The target was hyaluronate lyase: MQKLNINTHMWGYDVSEIEHETVTKSDHSMYSKFTYPNGFVLETEMHPDGTVNVKCNKPLRREADGSYTPIID

The starting nanobody, numbered sequentially along its chain, was: QVQLVESGGGVVQTGDSLMLSCTVSGHDFYDSIVGWFRQTPRKQREFVAAIFTFIGLRIYGNSVKGRFTVSRDNAKNMVYLRMNSLKPEDTAVYFCAVLDWSRSRLAKPESYSYWGQGTQVTVSS

Computed backbone of the complex, before any changes:
Amino acid sequence: MQKLNINTHMWGYDVSEIEHETVTKSDHSMYSKFTYPNGFVLETEMHPDGTVNVKCNKPLRREADGSYTPIID
Amino acid sequence: QVQLVESGGGVVQTGDSLMLSCTVSGHDFYDSIVGWFRQTPRKQREFVAAIFTFIGLRIYGNSVKGRFTVSRDNAKNMVYLRMNSLKPEDTAVYFCAVLDWSRSRLAKPESYSYWGQGTQVTVSS
């Protein structure tokens, strides 16, 4: 399985500047949402069967090391 | 069930680098949000960095961004904190912890359910 890495640290935001929500749903799914000041939004949902859904509102550039970097205008 | 053990602390000089490790063990280890905190005797635990272990998302506190890097090795159930350009102000006991997914705030120690025992980092002038 390919390792997933999403790079956002280069934007230099402090943890207090990033809106985030994490919740365990009634079906035991674990949901997270991150909203960055530059408009990037990332949502993940990890299901009990081991599947993970990842959504974001920007295209991703794949880096040479296999990580992904959001393309911000 | 979940146990965390930090390692790699020690005494270093200003400007040095040091890498801390956090081993996460237990039958319930899954992709999670692992945070690093640090504490001096007179202060609350300060948020240092966090990583979402499945997607590699890395988030830093303002006092360490640009100098510290968090990473993971999921095959070994390990999270790392690489600390570069260390300063005397970085002297603290460093803890790793796992976030409780119910309505959590990343920078708040109260949001973390499982904690390691801590490892001392001392940075000399």
């Amino acid at each position: 399985m390919q390792k997933l890495n999403i790079n956002t640290h280069m934007w230099g935001y402090d943890v207090s500047e990033i809106e985030h929500e994490t919740v365990t749903k009634s079906d035991h799914s674990m949901y997270s949402k991150f909203t960055y000041p530059n408009g990037f939004v990332l949502e993940t949902e990890m299901h009990p069967d081991g599947t993970v859904n990842v959504k974001c509102n920007k295209p991703l550039r794949r880096e040479a090391d296999g990580s992904y970097t959001p393309i911000i205008d | 069930q979940v146990q965390l053990v930090e390692s790699g602390g020690g005494v270093v000089q200003t400007g040095d680098s040091l890498m801390l490790s956090c081993t996460v063990s237990g039958h319930d280890f899954y992709d999670s949000i692992v945070g690093w905190f640090r504490q001096t005797p007179r202060k609350q635990r300060e948020f240092v960095a966090a990583i979402f272990t499945f997607i590699g998302l890395r988030i830093y506190g303002n006092s360490v961004k640009g100098r510290f890097t968090v990473s993971r090795d999921n095959a070994k159930n390990m999270v790392y904190l690489r600390m570069n350009s260390l300063k005397p102000e970085d002297t603290a006991v460093y803890f790793c912890a796992v976030l409780d997914w119910s309505r959590s705030r990343l920078a708040k120690p109260e949001s973390y359910s499982y904690w390691g025992q801590g490892t001392q980092v001392t940075v000399s002038s």

All structures and outcomes described here were predicted by computation, and none was measured.

## Mutant 1: F54Y and L106M

In the binder's CDR2, F54 rested on target V52, while L106 in CDR3 lay against target H20 and hydrogen-bonded to it through the backbone. The double mutant ranked far worse, and the starting sequence remained the working design. No reliable complex emerged, so the added hydroxyl and the more flexible methionine could not be judged separately.

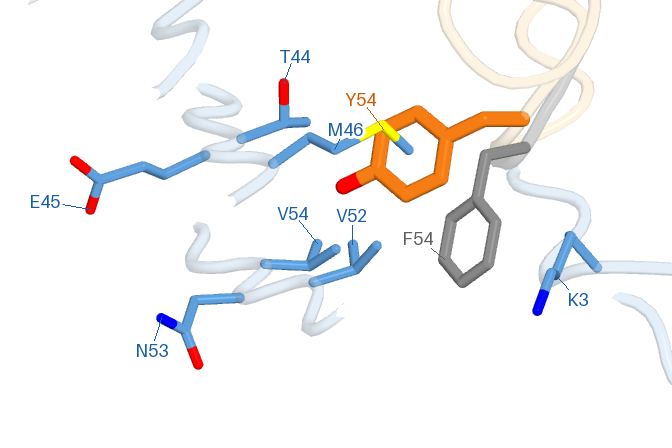
F54Y near target T44, M46, V52 and V54, with the old side chain gray, the new one orange and target residues blue. The close-ups each come from a single predicted structure, whose polar contacts are dashed; the text follows the consensus of the predictions, so the two can differ.

## Mutant 2: I33F

I33 in CDR1 only grazed target T22. With phenylalanine there, predicted binding was stronger, and this became the working design. The new ring packed against target F34, and binder F52 gained target M46, although binder L106 lost its hydrogen bond to target H20. The larger side chain probably reached hydrophobic surface that isoleucine had left uncovered.

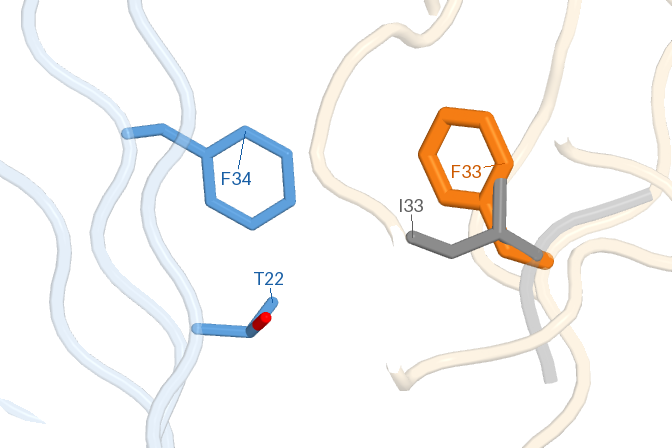
I33F with target T22 and F34.

## Mutant 3: I55M

I55 in CDR2 sat against target L4 and L42, its backbone paired with that of target I6. Methionine was predicted to be harmful and was dropped. It preserved those interactions and also reached target I6, T44 and V54, so the contacts did not explain the decline. Fixing a flexible chain in place may have cost more than the extra packing returned.

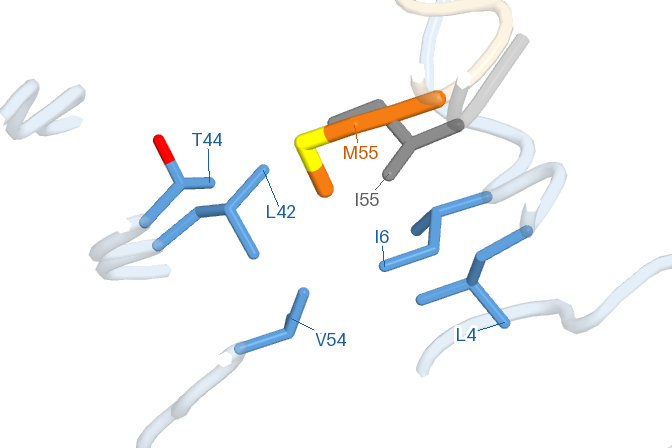
I55M among target L4, I6, L42, T44 and V54.

## Mutant 4: S104R

S104 in CDR3 made only slight contact with target H20 and E21. The arginine mutant ranked worse than the working design. The binder shifted, bringing R104 against target V54 with a backbone hydrogen bond, while binder F52 lost target T44 and M46 and binder I55 lost target L4. The new placement seemed a poor trade for that CDR2 packing.

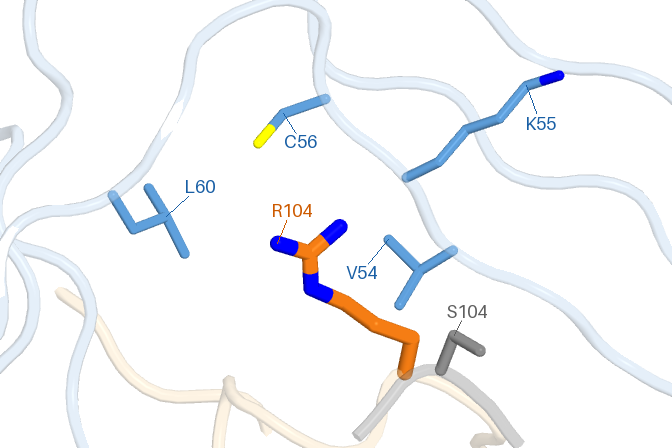
S104R near target V54, K55, C56 and L60, with the old binder superimposed on the new pose.

## Mutant 5: L57F

L57 in CDR2 nestled among target T8, F34 and L42. Predicted affinity decreased sharply with phenylalanine, and leucine stayed. The mutant could not be placed with confidence. A rigid ring was plausibly too bulky for a site that leucine already filled.

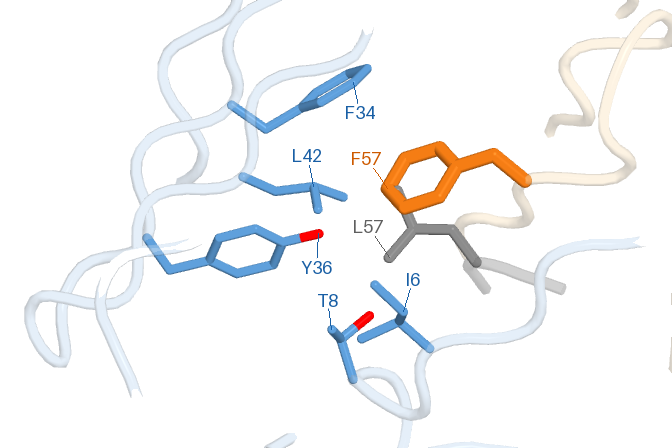
L57F among target I6, T8, F34, Y36 and L42.

## Mutant 6: G56A

G56 in CDR2 brushed past target L4, N5 and I6. Adding a methyl group made predicted binding weaker, so glycine was retained. A56 touched target N5, and CDR3 gained hydrogen bonds to target H20 and T22, but binder R72 lost its bond to the backbone of target L4. The loop may have needed glycine's small size or conformational freedom.

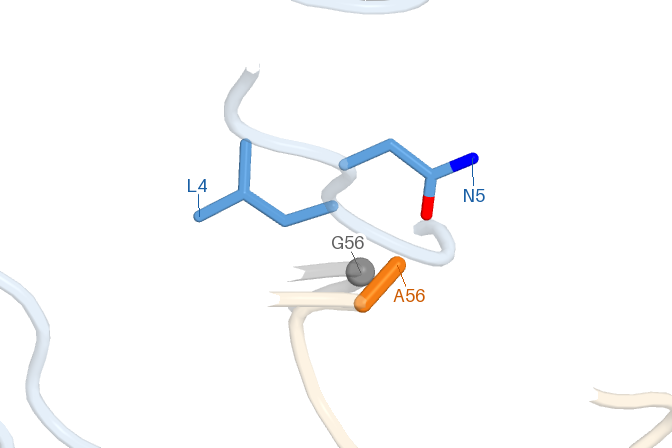
G56A beside target L4 and N5.

## Mutant 7: I55Y and R58H

These CDR2 mutations replaced I55, which packed against target L4 and L42, and R58, which leaned on target H9. Together they were predicted to be very harmful and were discarded. No dependable binding mode was found. Tyrosine might have crowded the backbone pairing with target I6, but histidine's part was not isolated.

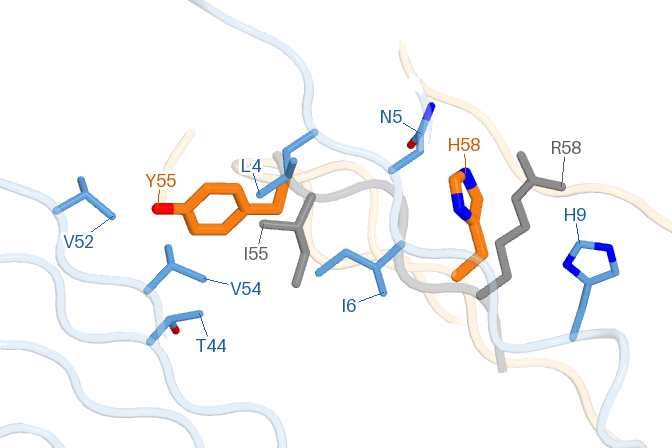
I55Y and R58H near target L4, I6, H9, T44 and V54.

## Mutant 8: I55N and G56F

Here I55, with its contacts to target L4 and L42, was changed along with G56, which skimmed target L4 through I6. The mutant ranked far below the working design and had no credible pose. Either a polar amide among hydrophobic neighbors or a large ring in place of glycine could have been responsible.

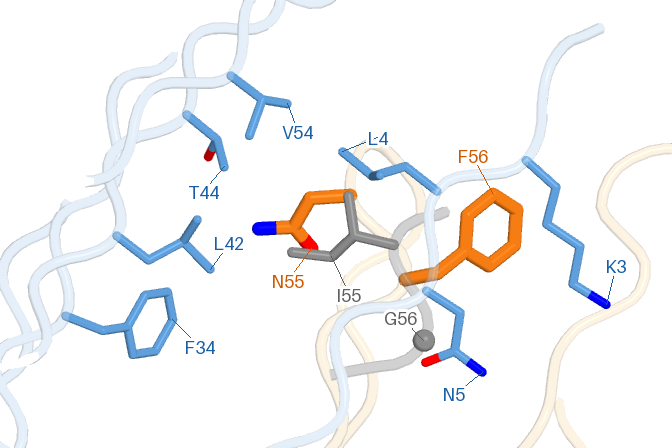
I55N and G56F near target L4, N5, F34, L42 and T44.

## Mutant 9: Y30I and F54Y

Y30 in CDR1 lay on target M1, and F54 in CDR2 contacted target L4 and V52. Predicted affinity increased, and both mutations entered the working design. I30 all but released target M1, while Y54 kept target V52. In CDR3, W101 gained target Y31, and S104 packed against target E21 and formed a backbone hydrogen bond to target H20.

The benefit may have come from a better-seated CDR3, though neither mutation could be credited alone. Tyrosine's acceptability here cast suspicion on L106M in the first mutant, albeit in a different background.

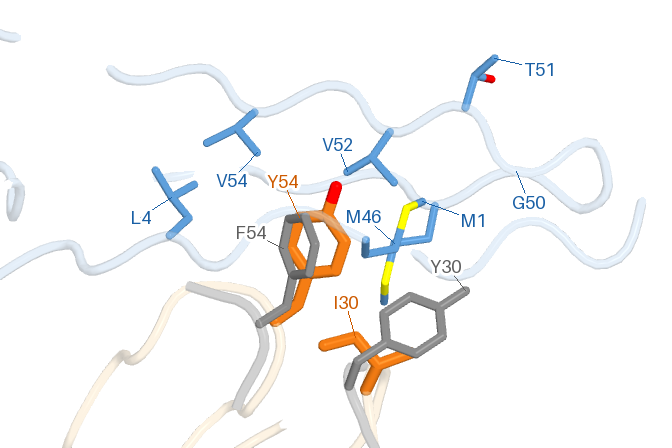
Y30I and F54Y near target M1, L4, M46 and V52.

## Mutant 10: W101R

W101 in CDR3 spread across target T22, V23, M30, Y31, S32 and M46, with hydrogen bonds to T22 and Y31. Arginine weakened predicted binding and was not kept. Only the contact with target M30 survived, suggesting that a slender, charged side chain could not replace the broad indole face.

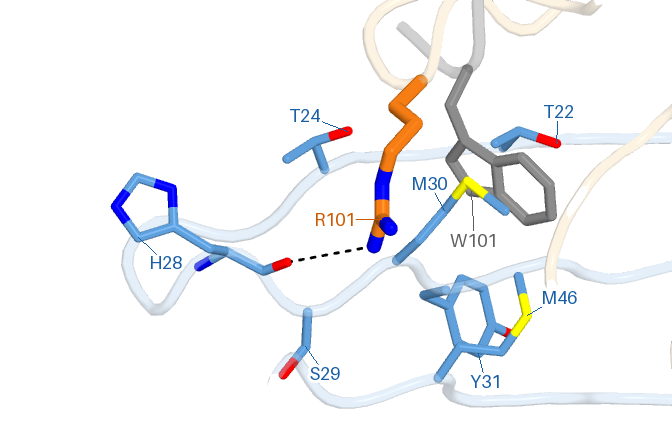
W101R near target T22, M30, Y31 and M46.

## Mutant 11: L106T

L106 in CDR3 packed against target H20 and F34, and its backbone bonded to H20. Threonine was predicted to be highly harmful, leaving the working design unchanged. The complex was too uncertain to interpret, but with the earlier methionine result, it hinted that leucine's particular shape mattered between these two rings.

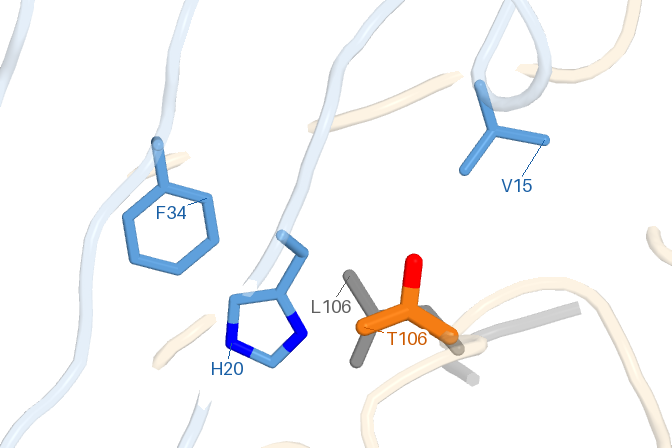
L106T with target V15, H20 and F34.

## Mutant 12: A107P

A107 in CDR3 touched target V15. The proline mutant ranked worse and was set aside. P107 still met target V15, but binder R58 lost its contacts with target N7 and H9. Proline's constrained backbone may have disturbed the fit, although that distant loss did not establish a cause.

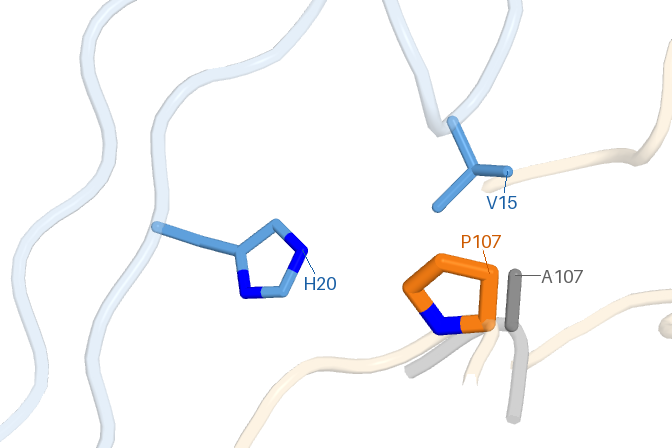
A107P near target V15 and H20.

## Mutant 13: L99Q

L99 in CDR3 rested against target T22. With glutamine, predicted binding was much weaker, so leucine remained. No trustworthy pose was obtained. The amide may have been costly to bury, or leucine may have helped support the loop.

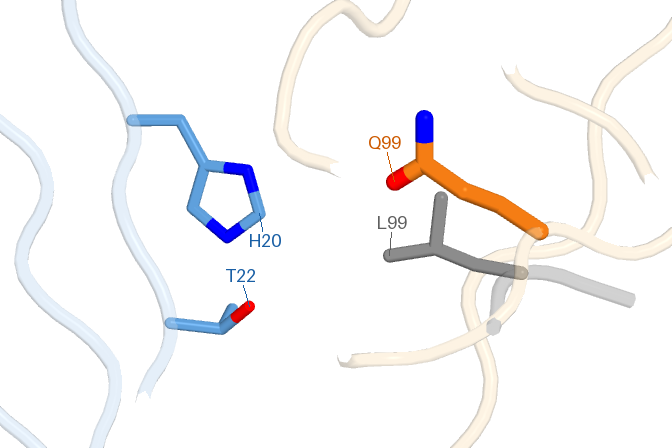
L99Q beside target H20 and T22.

## Mutant 14: S102D

S102 in CDR3 had only a glancing contact with target T22. Aspartate caused a steep decrease in predicted affinity and was rejected. The binder's placement became uncertain, which so small a contact did not explain. A charge close to the target strand was possibly hard to accommodate.

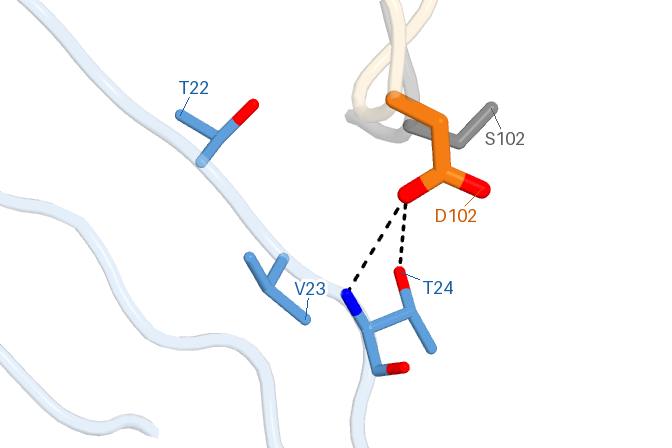
S102D alongside target T22, V23 and T24.

## Mutant 15: R105V

R105 in CDR3 scarcely reached target H20. The valine mutant ranked much worse, and arginine was retained. There was no convincing complex, and the old contacts offered little explanation. Valine might have altered the loop's shape or removed a useful charge near the acidic target surface.

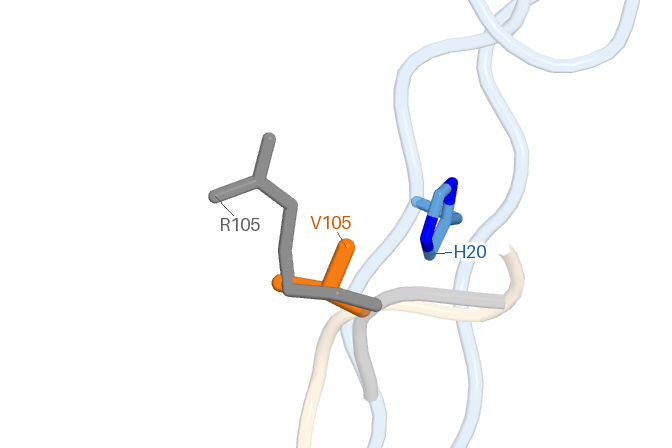
R105V near target H20.

## Mutant 16: I55L and S104D

I55 in CDR2 still packed against target L4 and L42, while S104 in CDR3 touched target E21 and bonded through its backbone to target H20. Predicted binding was far weaker for the pair, and neither was adopted.

L55 preserved isoleucine's interactions and added target T44, whereas D104 largely withdrew from target H20 and E21. Binder R72, W101 and L106 also lost interactions with target N5, Y31 and H20, respectively. Repulsion between D104 and target E21 was a plausible cause, although leucine could not be cleared.

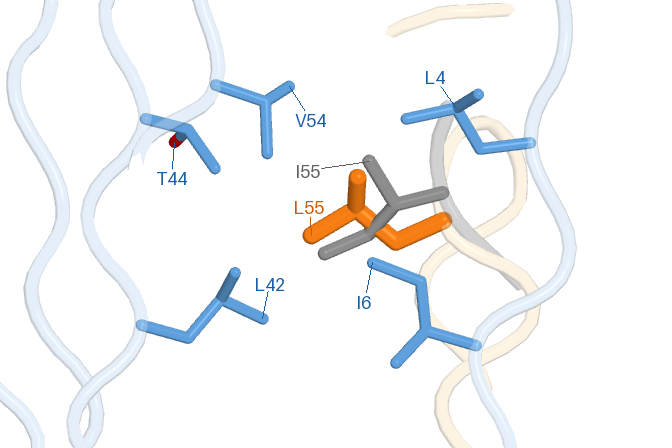
I55L among target L4, I6, L42, T44 and V54.

## Mutant 17: R58E

R58 in CDR2 hydrogen-bonded to target N7 and H9 and packed against H9. Reversing its charge was predicted to be helpful, and the mutant became the working design. E58 kept the packing without the hydrogen bonds. In the binder's framework, K65 gained salt bridges to target D14 and E17, while N62 lost a backbone hydrogen bond to target D14. The gain may therefore have been indirect, arising from better charge pairing nearby.

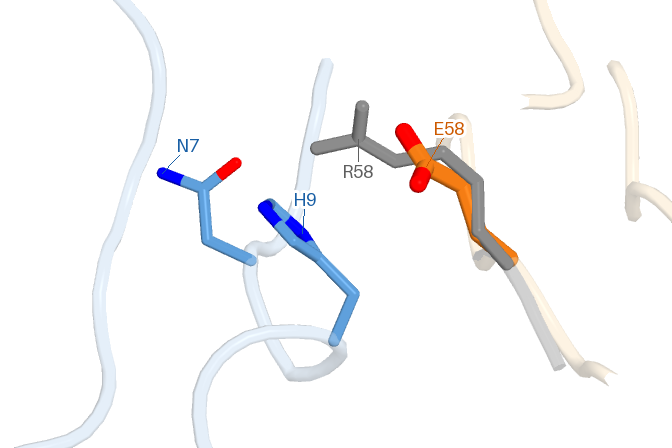
R58E with target N7 and H9.

## What the predictions favored

The best design carried Y30I, I33F, F54Y and R58E. It ranked far better than the starting nanobody and had a confidently modelled interface.

Its sequence was: QVQLVESGGGVVQTGDSLMLSCTVSGHDFIDSFVGWFRQTPRKQREFVAAIFTYIGLEIYGNSVKGRFTVSRDNAKNMVYLRMNSLKPEDTAVYFCAVLDWSRSRLAKPESYSYWGQGTQVTVSS

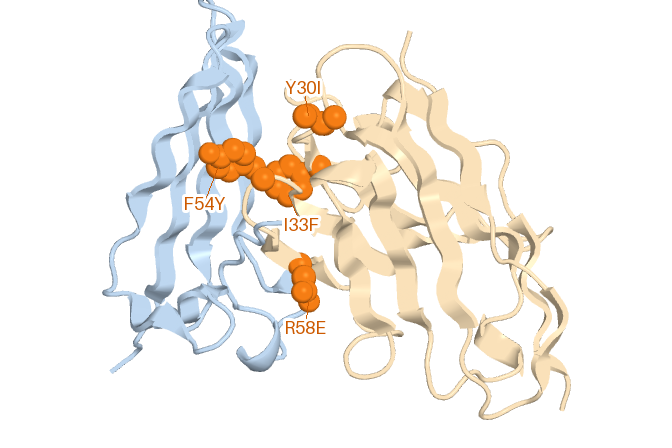
The final complex, with the target pale blue, the binder pale orange and side chains that differ from the start as orange spheres.

The predictions favored a hydrophobic center around target F34, covered by aromatic F33 and aliphatic L57, I59 and L106 from the binder. Binder I55 suited target L4 and L42, with glycine following it, and W101 supplied a broad ring against target M30, Y31, S32 and M46. Binder F52 and Y54 extended the aromatic packing over target T44, M46 and V52.

Backbone hydrogen bonds framed this center, joining binder I55 to target I6, binder Y60 to target V15, and CDR3 to target H20, T22 and V23. CDR3 fared best with serines at 102 and 104, leucine at 99, arginine at 105 and alanine at 107. At the polar edge, the preferred arrangement had binder E58 against target H9 and binder K65 paired with target D14 and E17.

The predictions argued against extra bulk at binder positions 56 and 57, polar replacements at 99, 101 and 106, charge at 102 or 104, and proline at 107. A larger side chain helped where hydrophobic surface lay within reach, but added contacts alone did not ensure stronger predicted binding.